Interviewer: The target is an archaeal adenylate kinase: MQKPVFAITGSPGTGKTTLSKQFSRERFDCFTVEQIANQLGCIEHQEGDLVITTDLLSDWIYGGDKIAIIEGHLSHHCTVDALILLRCHPDELNLRLSNRDGYDAKKIKNNIEWEMIAGIWSELLERTPHLPILEIDMTNGLNGKASIELFMSQYKGEKTVQESIPLAIDWLED

The starting minibinder is: MKIEVDFDGSPEELFEKAKEILEMVAEIEAAEGDSEDSKRDKYERLFEIFEKLEDYEQMRNAVIVLLMILIRLLVRKLES

The predicted pose of the binder on its target:
């Protein structure tokens, strides 16, 4: 029986890596999108940037015997069974990205603007409208592990991306 | 008031509908005396972000998401 594959996706700075590290290697195999892209040979370094040919990410097939987690802001381009979307309020995201190496003001502004309009939802609607999704607000650093494990146990009955858009987190009321 | 949106429209038509809905929200906020400068700046920034999108499919999907969010915001304002 094939084990399920989950994507943890969301803007840079939402806490994807920190959250994925909380999952035990006894029960889970965890991958980054960069690791997968390296295995596929679809990643290039161009003038200090990593450029991934996202169309090829879906060619990667998990062959292990554990529950697979792929984390990265492009993980929804991989072949996965369900999505875990991390969101973070633009003000908090700005603070987190300002403390990161390699983020100049333009790059921070572009990421904040995309989060402000819930741009990740447009990417998911285009790519994966039929996949089950769990959306988590990571603004306050709340531990999402328990919610994710519950979702993983029952994901086939959860609402899809296209069913969930009316419930998407928005930042307009702040 | 009755709000009708045709999601089969072009990105431009959908974007114009989004502007109409946001203007309705702004009018309600003004009537309530809630005219914070940060809220007005945020709405203007949203339109600027969408005006920069050039890919047709990206623009269409982003405007659909925006419409869903704005409709929800408008409904909340009308019910309060």
């Amino acid at each position: 029986m094939q084990k399920p594959v989950f994507a943890i996706t969301g803007s840079p700075g939402t806490g994807k890596t920190t959250l994925s590290k909380q999952f035990s290697r006894e029960r889970f195999d965890c991958f980054t999108v960069e690791q997968i892209a390296n295995q596929l040979g679809c990643i290039e370094h161009q003038e200090g940037d990593l450029v991934i040919t996202t169309d090829l990410l879906s060619d990667w097939i998990y062959g292990g015997d554990k529950i697979a987690i792929i984390e990265g802001h492009l993980s929804h381009h991989c072949t996965v069974d369900a999505l875990i979307l991390l969101r973070c309020h633009p003000d908090e995201l700005n603070l987190r990205l300002s403390n990161r190496d390699g983020y100049d003001a333009k790059k921070i502004k572009n990421n904040i603007e995309w989060e402000m309009i819930a741009g990740i939802w447009s990417e998911l609607l285009e790519r994966t409208p039929h996949l089950p999704i769990l959306e988590i607000d990571m603004t306050n650093g709340l531990n999402g592990k328990a919610s994710i494990e519950l979702f993983m146990s029952q994901y086939k009955g959860e609402k899809t991306v296209q069913e969930s858009i009316p419930l998407a987190i928005d930042w307009l009321e702040d | 008031m009755k709000i009708e949106v045709d999601f089969d429209g072009s990105p431009e038509e959908l974007f114009e509908k989004a502007k109409e809905i946001l203007e309705m929200v702004a009018e309600i906020e003004a009537a309530e005396g809630d005219s914070e400068d940060s809220k007005r700046d945020k709405y203007e920034r949203l339109f600027e972000i969408f005006e920069k999108l050039e890919d047709y499919e990206q623009m269409r999907n982003a405007v659909i998401v925006l419409l869903m969010i704005l409709i929800r915001l408008l409904v909340r304002k009308l019910e309060s």

Designer: Every structure and binding outcome here is a computed prediction, not a measurement.

Interviewer: How would you characterise the first step, N61Q with R72P in the binder?

Designer: Predicted binding is greatly impaired, so the starting design remains the parent. Its N61 touches the target's S122, while R72 hydrogen-bonds to the target's backbone at P166 and A168 and forms a salt bridge with D170. The variant has no reliable placement. Proline cannot make those bonds and disrupts helices, making it the likelier culprit.

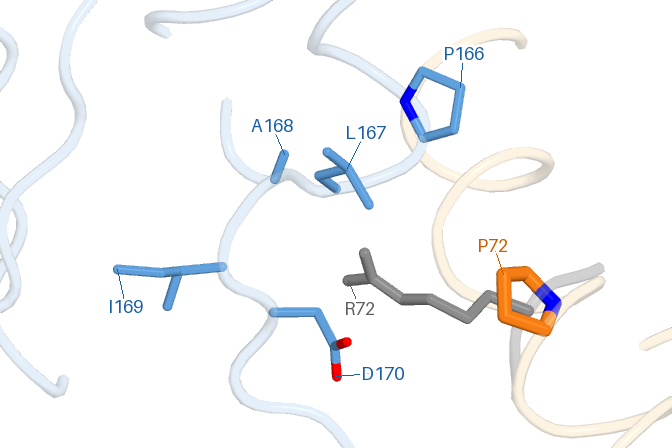
R72P overlaid on the earlier pose beside target P166 to D170, with the old side chain gray, the new orange and target residues blue. In every panel, a dashed line is a polar contact in that particular model; the text goes by what most predictions agree on, which may be fewer bonds.

Interviewer: Is L53I bad news for binding?

Designer: No, predicted binding rises, and this becomes the parent. Leucine in this binder loop only grazes the target's W114, whereas isoleucine rests against it. The branched shape apparently suits the aromatic ring, even though binder K42 loses a hydrogen bond to the backbone of target W171.

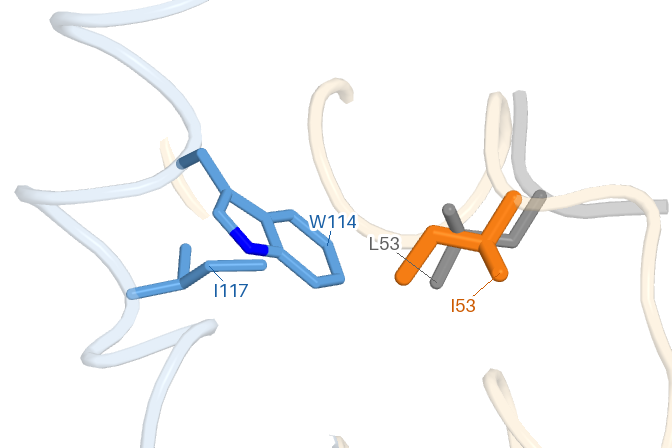
L53I beside target W114 and I117.

Interviewer: Could L66M with M68Q cost the binder some grip?

Designer: No, the modelled grip tightens, and both carry forward. Flexible M66 reaches the target's I117, which leucine did not steadily contact. Q68 keeps target I165 but gives up P166, and binder K42 regains its hydrogen bond. The added hydrophobic contact may help, though neither swap is tested alone.

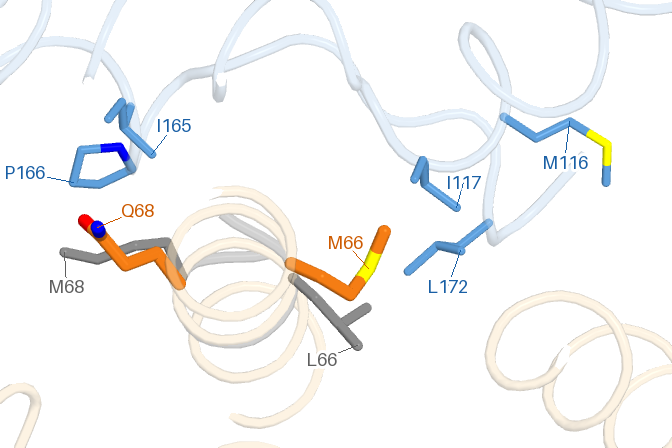
L66M and M68Q with target M116, I117, I165, P166 and L172.

Interviewer: Do V25I, L46I and N61L give the target a stronger partner?

Designer: Yes, a stronger one is predicted, and it becomes the parent. N61 touched only the target's S122, while L61 also covers L125 and E126, plausibly giving L125 a nonpolar neighbour. I46 trades target M116 for I117 and keeps L172. Binder position 25 has no steady contact either way.

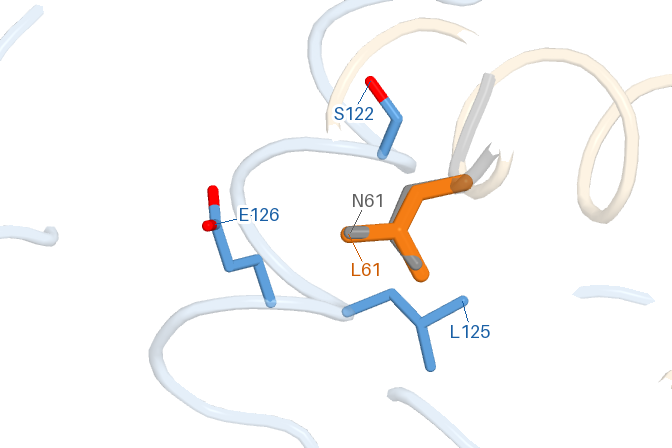
N61L with target S122, L125 and E126.

Interviewer: Does the A62V, R72K variant bind more tightly?

Designer: No, predicted binding is weaker, so the parent stays. Alanine skimmed the target's I117 and S122; valine presses against both and W114. Shorter K72 loses arginine's backbone hydrogen bonds and its salt bridge to target D170. Either swap could be responsible.

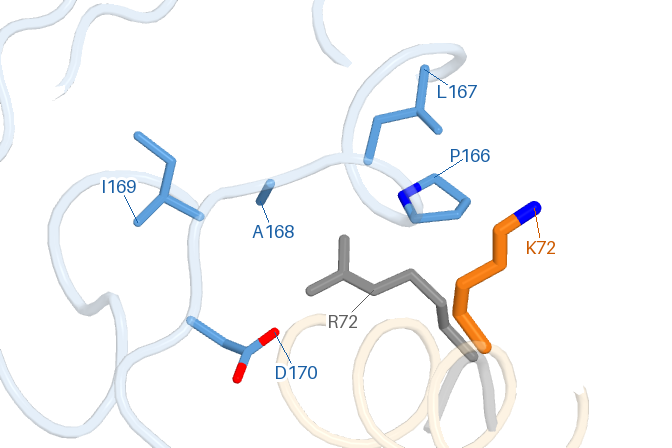
R72K beside target P166 to D170.

Interviewer: Would K52Y, V65F and R76N loosen the grip?

Designer: Yes, the predicted grip is far looser, with no dependable pose, and we keep the parent. The swaps remove the residues forming salt bridges with the target's E113 and E173. Phenylalanine may also be too large where valine fits against target W121, S122 and I165.

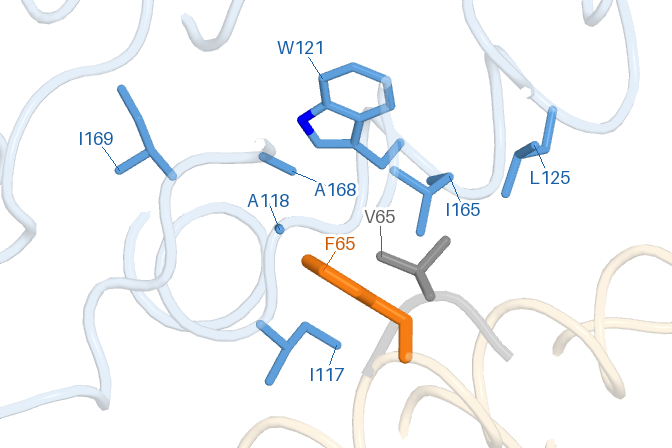
V65F among target residues including I117, W121, L125 and I165.

Interviewer: What is the outcome of L22F?

Designer: Predicted binding is about unchanged, so it is not adopted. Neither side chain, in the binder's first helix, steadily contacts the target. Elsewhere, binder Q58 gains a hydrogen bond to target S122, while contacts with target M116 and L172 slip.

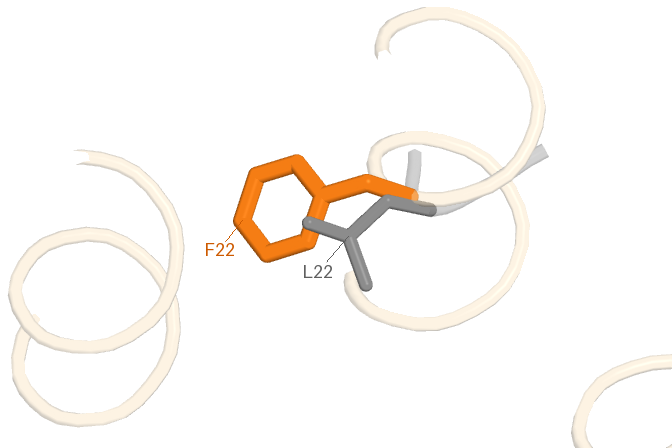
L22F, with no target residue close enough to draw.

Interviewer: Are E16A, R45Y, K52R and Q68H bad news?

Designer: No, binding is predicted to improve, and this is the new parent. R45 touched the target's M116; Y45 also lies against E113 and hydrogen-bonds to it, a pairing that suits a ring carrying a hydroxyl. R52 keeps the salt bridge to target E113, still near positive K109. H68 adds target P166 to I165, and binder position 16 stays out of contact. No swap can take sole credit.

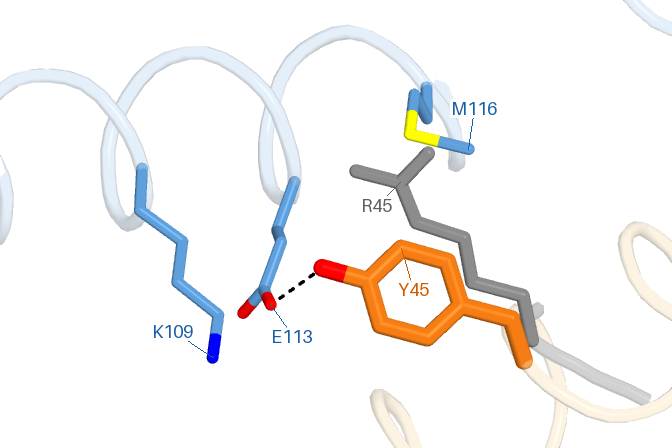
R45Y with target K109, E113 and M116.

Interviewer: Could K42W, Y45Q, F50M and R52N cost some grip?

Designer: No, the computed grip stays about the same, as does the parent. Q45 keeps the target's M116, but it and N52 give up the bonds to E113. W42 exchanges a backbone hydrogen bond for contact with target P90, M116 and W171. M50 touches target I117, as phenylalanine did. New packing may offset the lost polar bonds.

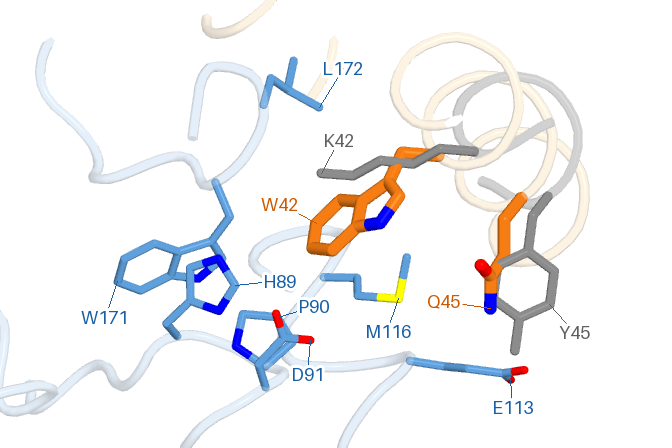
K42W and Y45Q near target P90, E113, M116 and W171.

Interviewer: Do F50L, R52T, Q58T and L61F make a stronger partner?

Designer: No, a far weaker one is predicted, and the swaps are dropped. L50 scarcely reaches the target's I117, and T52 loses the E113 salt bridge. T58 loses the hydrogen bond to target S122 and most contact with W114. F61 keeps leucine's partners, but the pose shifts and binder I53 leaves W114. Shortening several interface side chains together probably removes too much support.

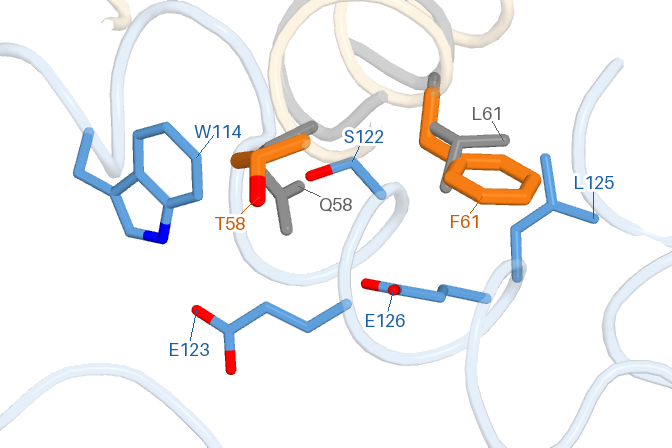
L61F and Q58T near target W114, S122, L125 and E126.

Interviewer: Is binding tighter with I64F, M66I, L73M and R76Q?

Designer: No, it is predicted to weaken, so the parent stands. F64 meets the target's L125 more fully than isoleucine did. I66 retains target I117, M73 retains L172 and E173, and Q76 is as marginal as R76. Binder H68 and I69 lose target P166 and L172 respectively, but other contacts appear, so the cause is unclear.

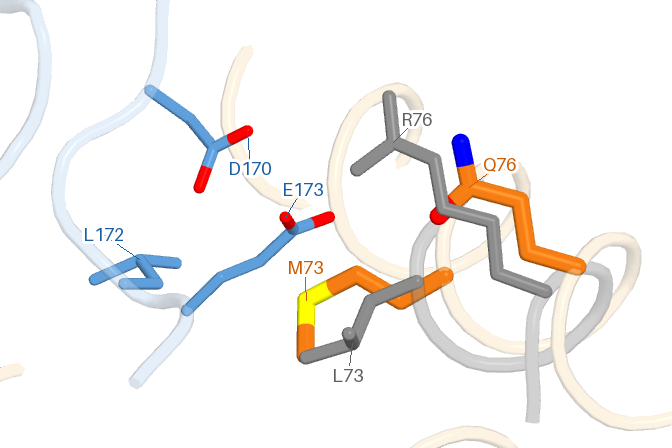
L73M and R76Q with target D170, L172 and E173.

Interviewer: Would A62V and R72K lose grip on the current parent?

Designer: Yes, the modelled grip loosens again, and neither is kept. This time K72 preserves the bonds to the target's A168 and D170, losing only the one to P166. V62 again meets target W114, I117 and S122, while binder I53 loses W114, suggesting competition for that ring.

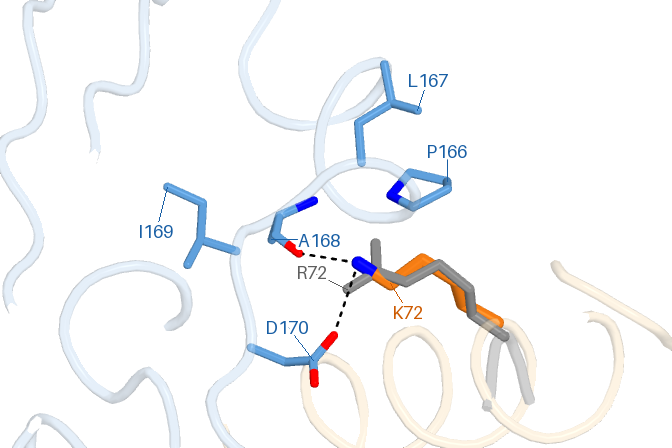
R72K near target P166, A168 and D170.

Interviewer: How do L61Y, I64F, R72K and R76Y fare?

Designer: Predicted binding is impaired, leaving the parent in place. Y61 matches leucine's contacts, F64 gains the target's L125, and Y76 has no steady partner. K72 loses its hydrogen bond to target P166, and binder H68 also leaves that residue. Lysine's single amino group may be unable to bridge this backbone as arginine's broad tip does.

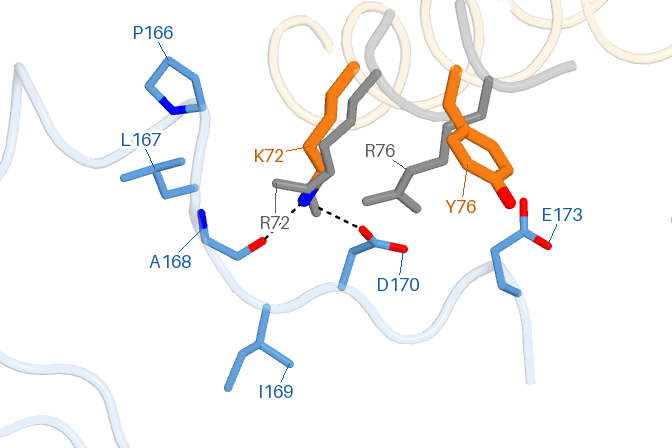
R72K and R76Y near target P166 to D170 and E173.

Interviewer: Are A62V, H68M, R72K and R76E bad news?

Designer: Yes, predicted binding suffers, so we keep the parent. K72 abandons its backbone bonds and switches its salt bridge from the target's D170 to E173, where E76 now brings a like charge. M68 gains target W121 and L125 but loses P166. V62 meets target W114 as binder I53 leaves it, and binder I69 and L73 both lose target L172.

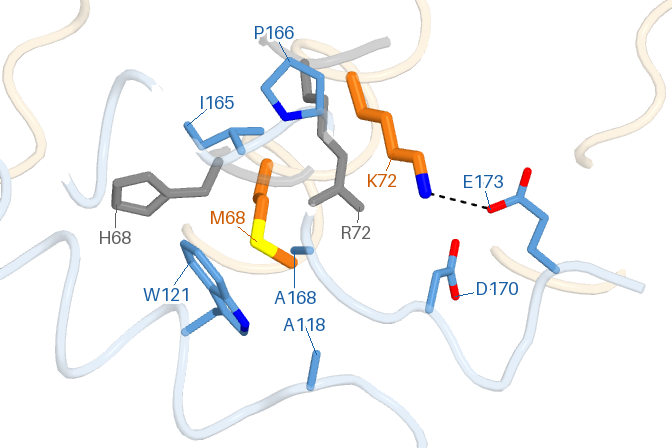
R72K and H68M near target W121, I165, P166, D170 and E173, with the old binder overlaid on the new pose.

Interviewer: Could K39L with A62V cost some grip?

Designer: Yes, the predicted grip loosens, and the parent stays. Binder position 39 has no steady contact before or after, which points toward valine. V62 meets the target's W114, I117 and S122, but binder I53 loses W114 and Q58 loses its hydrogen bond to S122. The extra bulk seems to displace useful neighbours, even with R72 present.

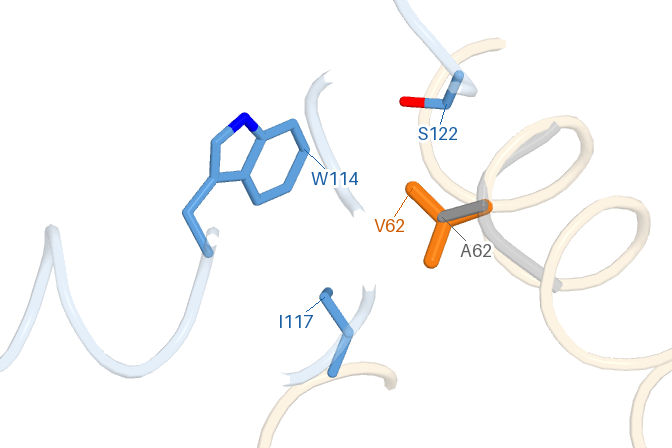
A62V with target W114, I117 and S122.

Interviewer: Which design is best overall?

Designer: The one from step eight, predicted to bind far better than the start, with a confidently modelled interface: MKIEVDFDGSPEELFAKAKEILEMIAEIEAAEGDSEDSKRDKYEYIFEIFERIEDYEQMRLAVIVMLHILIRLLVRKLES

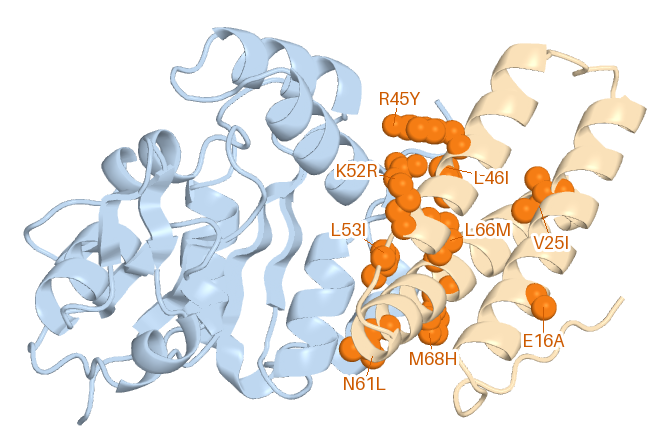
The final complex, with the target pale blue, the binder pale orange and side chains changed from the start as orange spheres.

Interviewer: What does this target want from a binder?

Designer: The predictions favor hydrophobic side chains along the target's helical face: binder I53 against W114, binder I49, F50 and M66 around I117, L61 over L125, and compact V65 against W121. Binder H68 covers target I165 and P166, while I69 and L73 cover L172.

They also favor arginine at binder position 72, bonding to the target's loop and D170, and Q58 bonding to target S122. Binder Y45 and R52 suit target E113, though packing elsewhere may substitute. Avoid valine at 62 and lysine or proline at 72, and be wary of a bulky ring at 65 or of shortening 50, 52 and 58 together. These warnings all come from combined swaps, so individual blame remains an inference.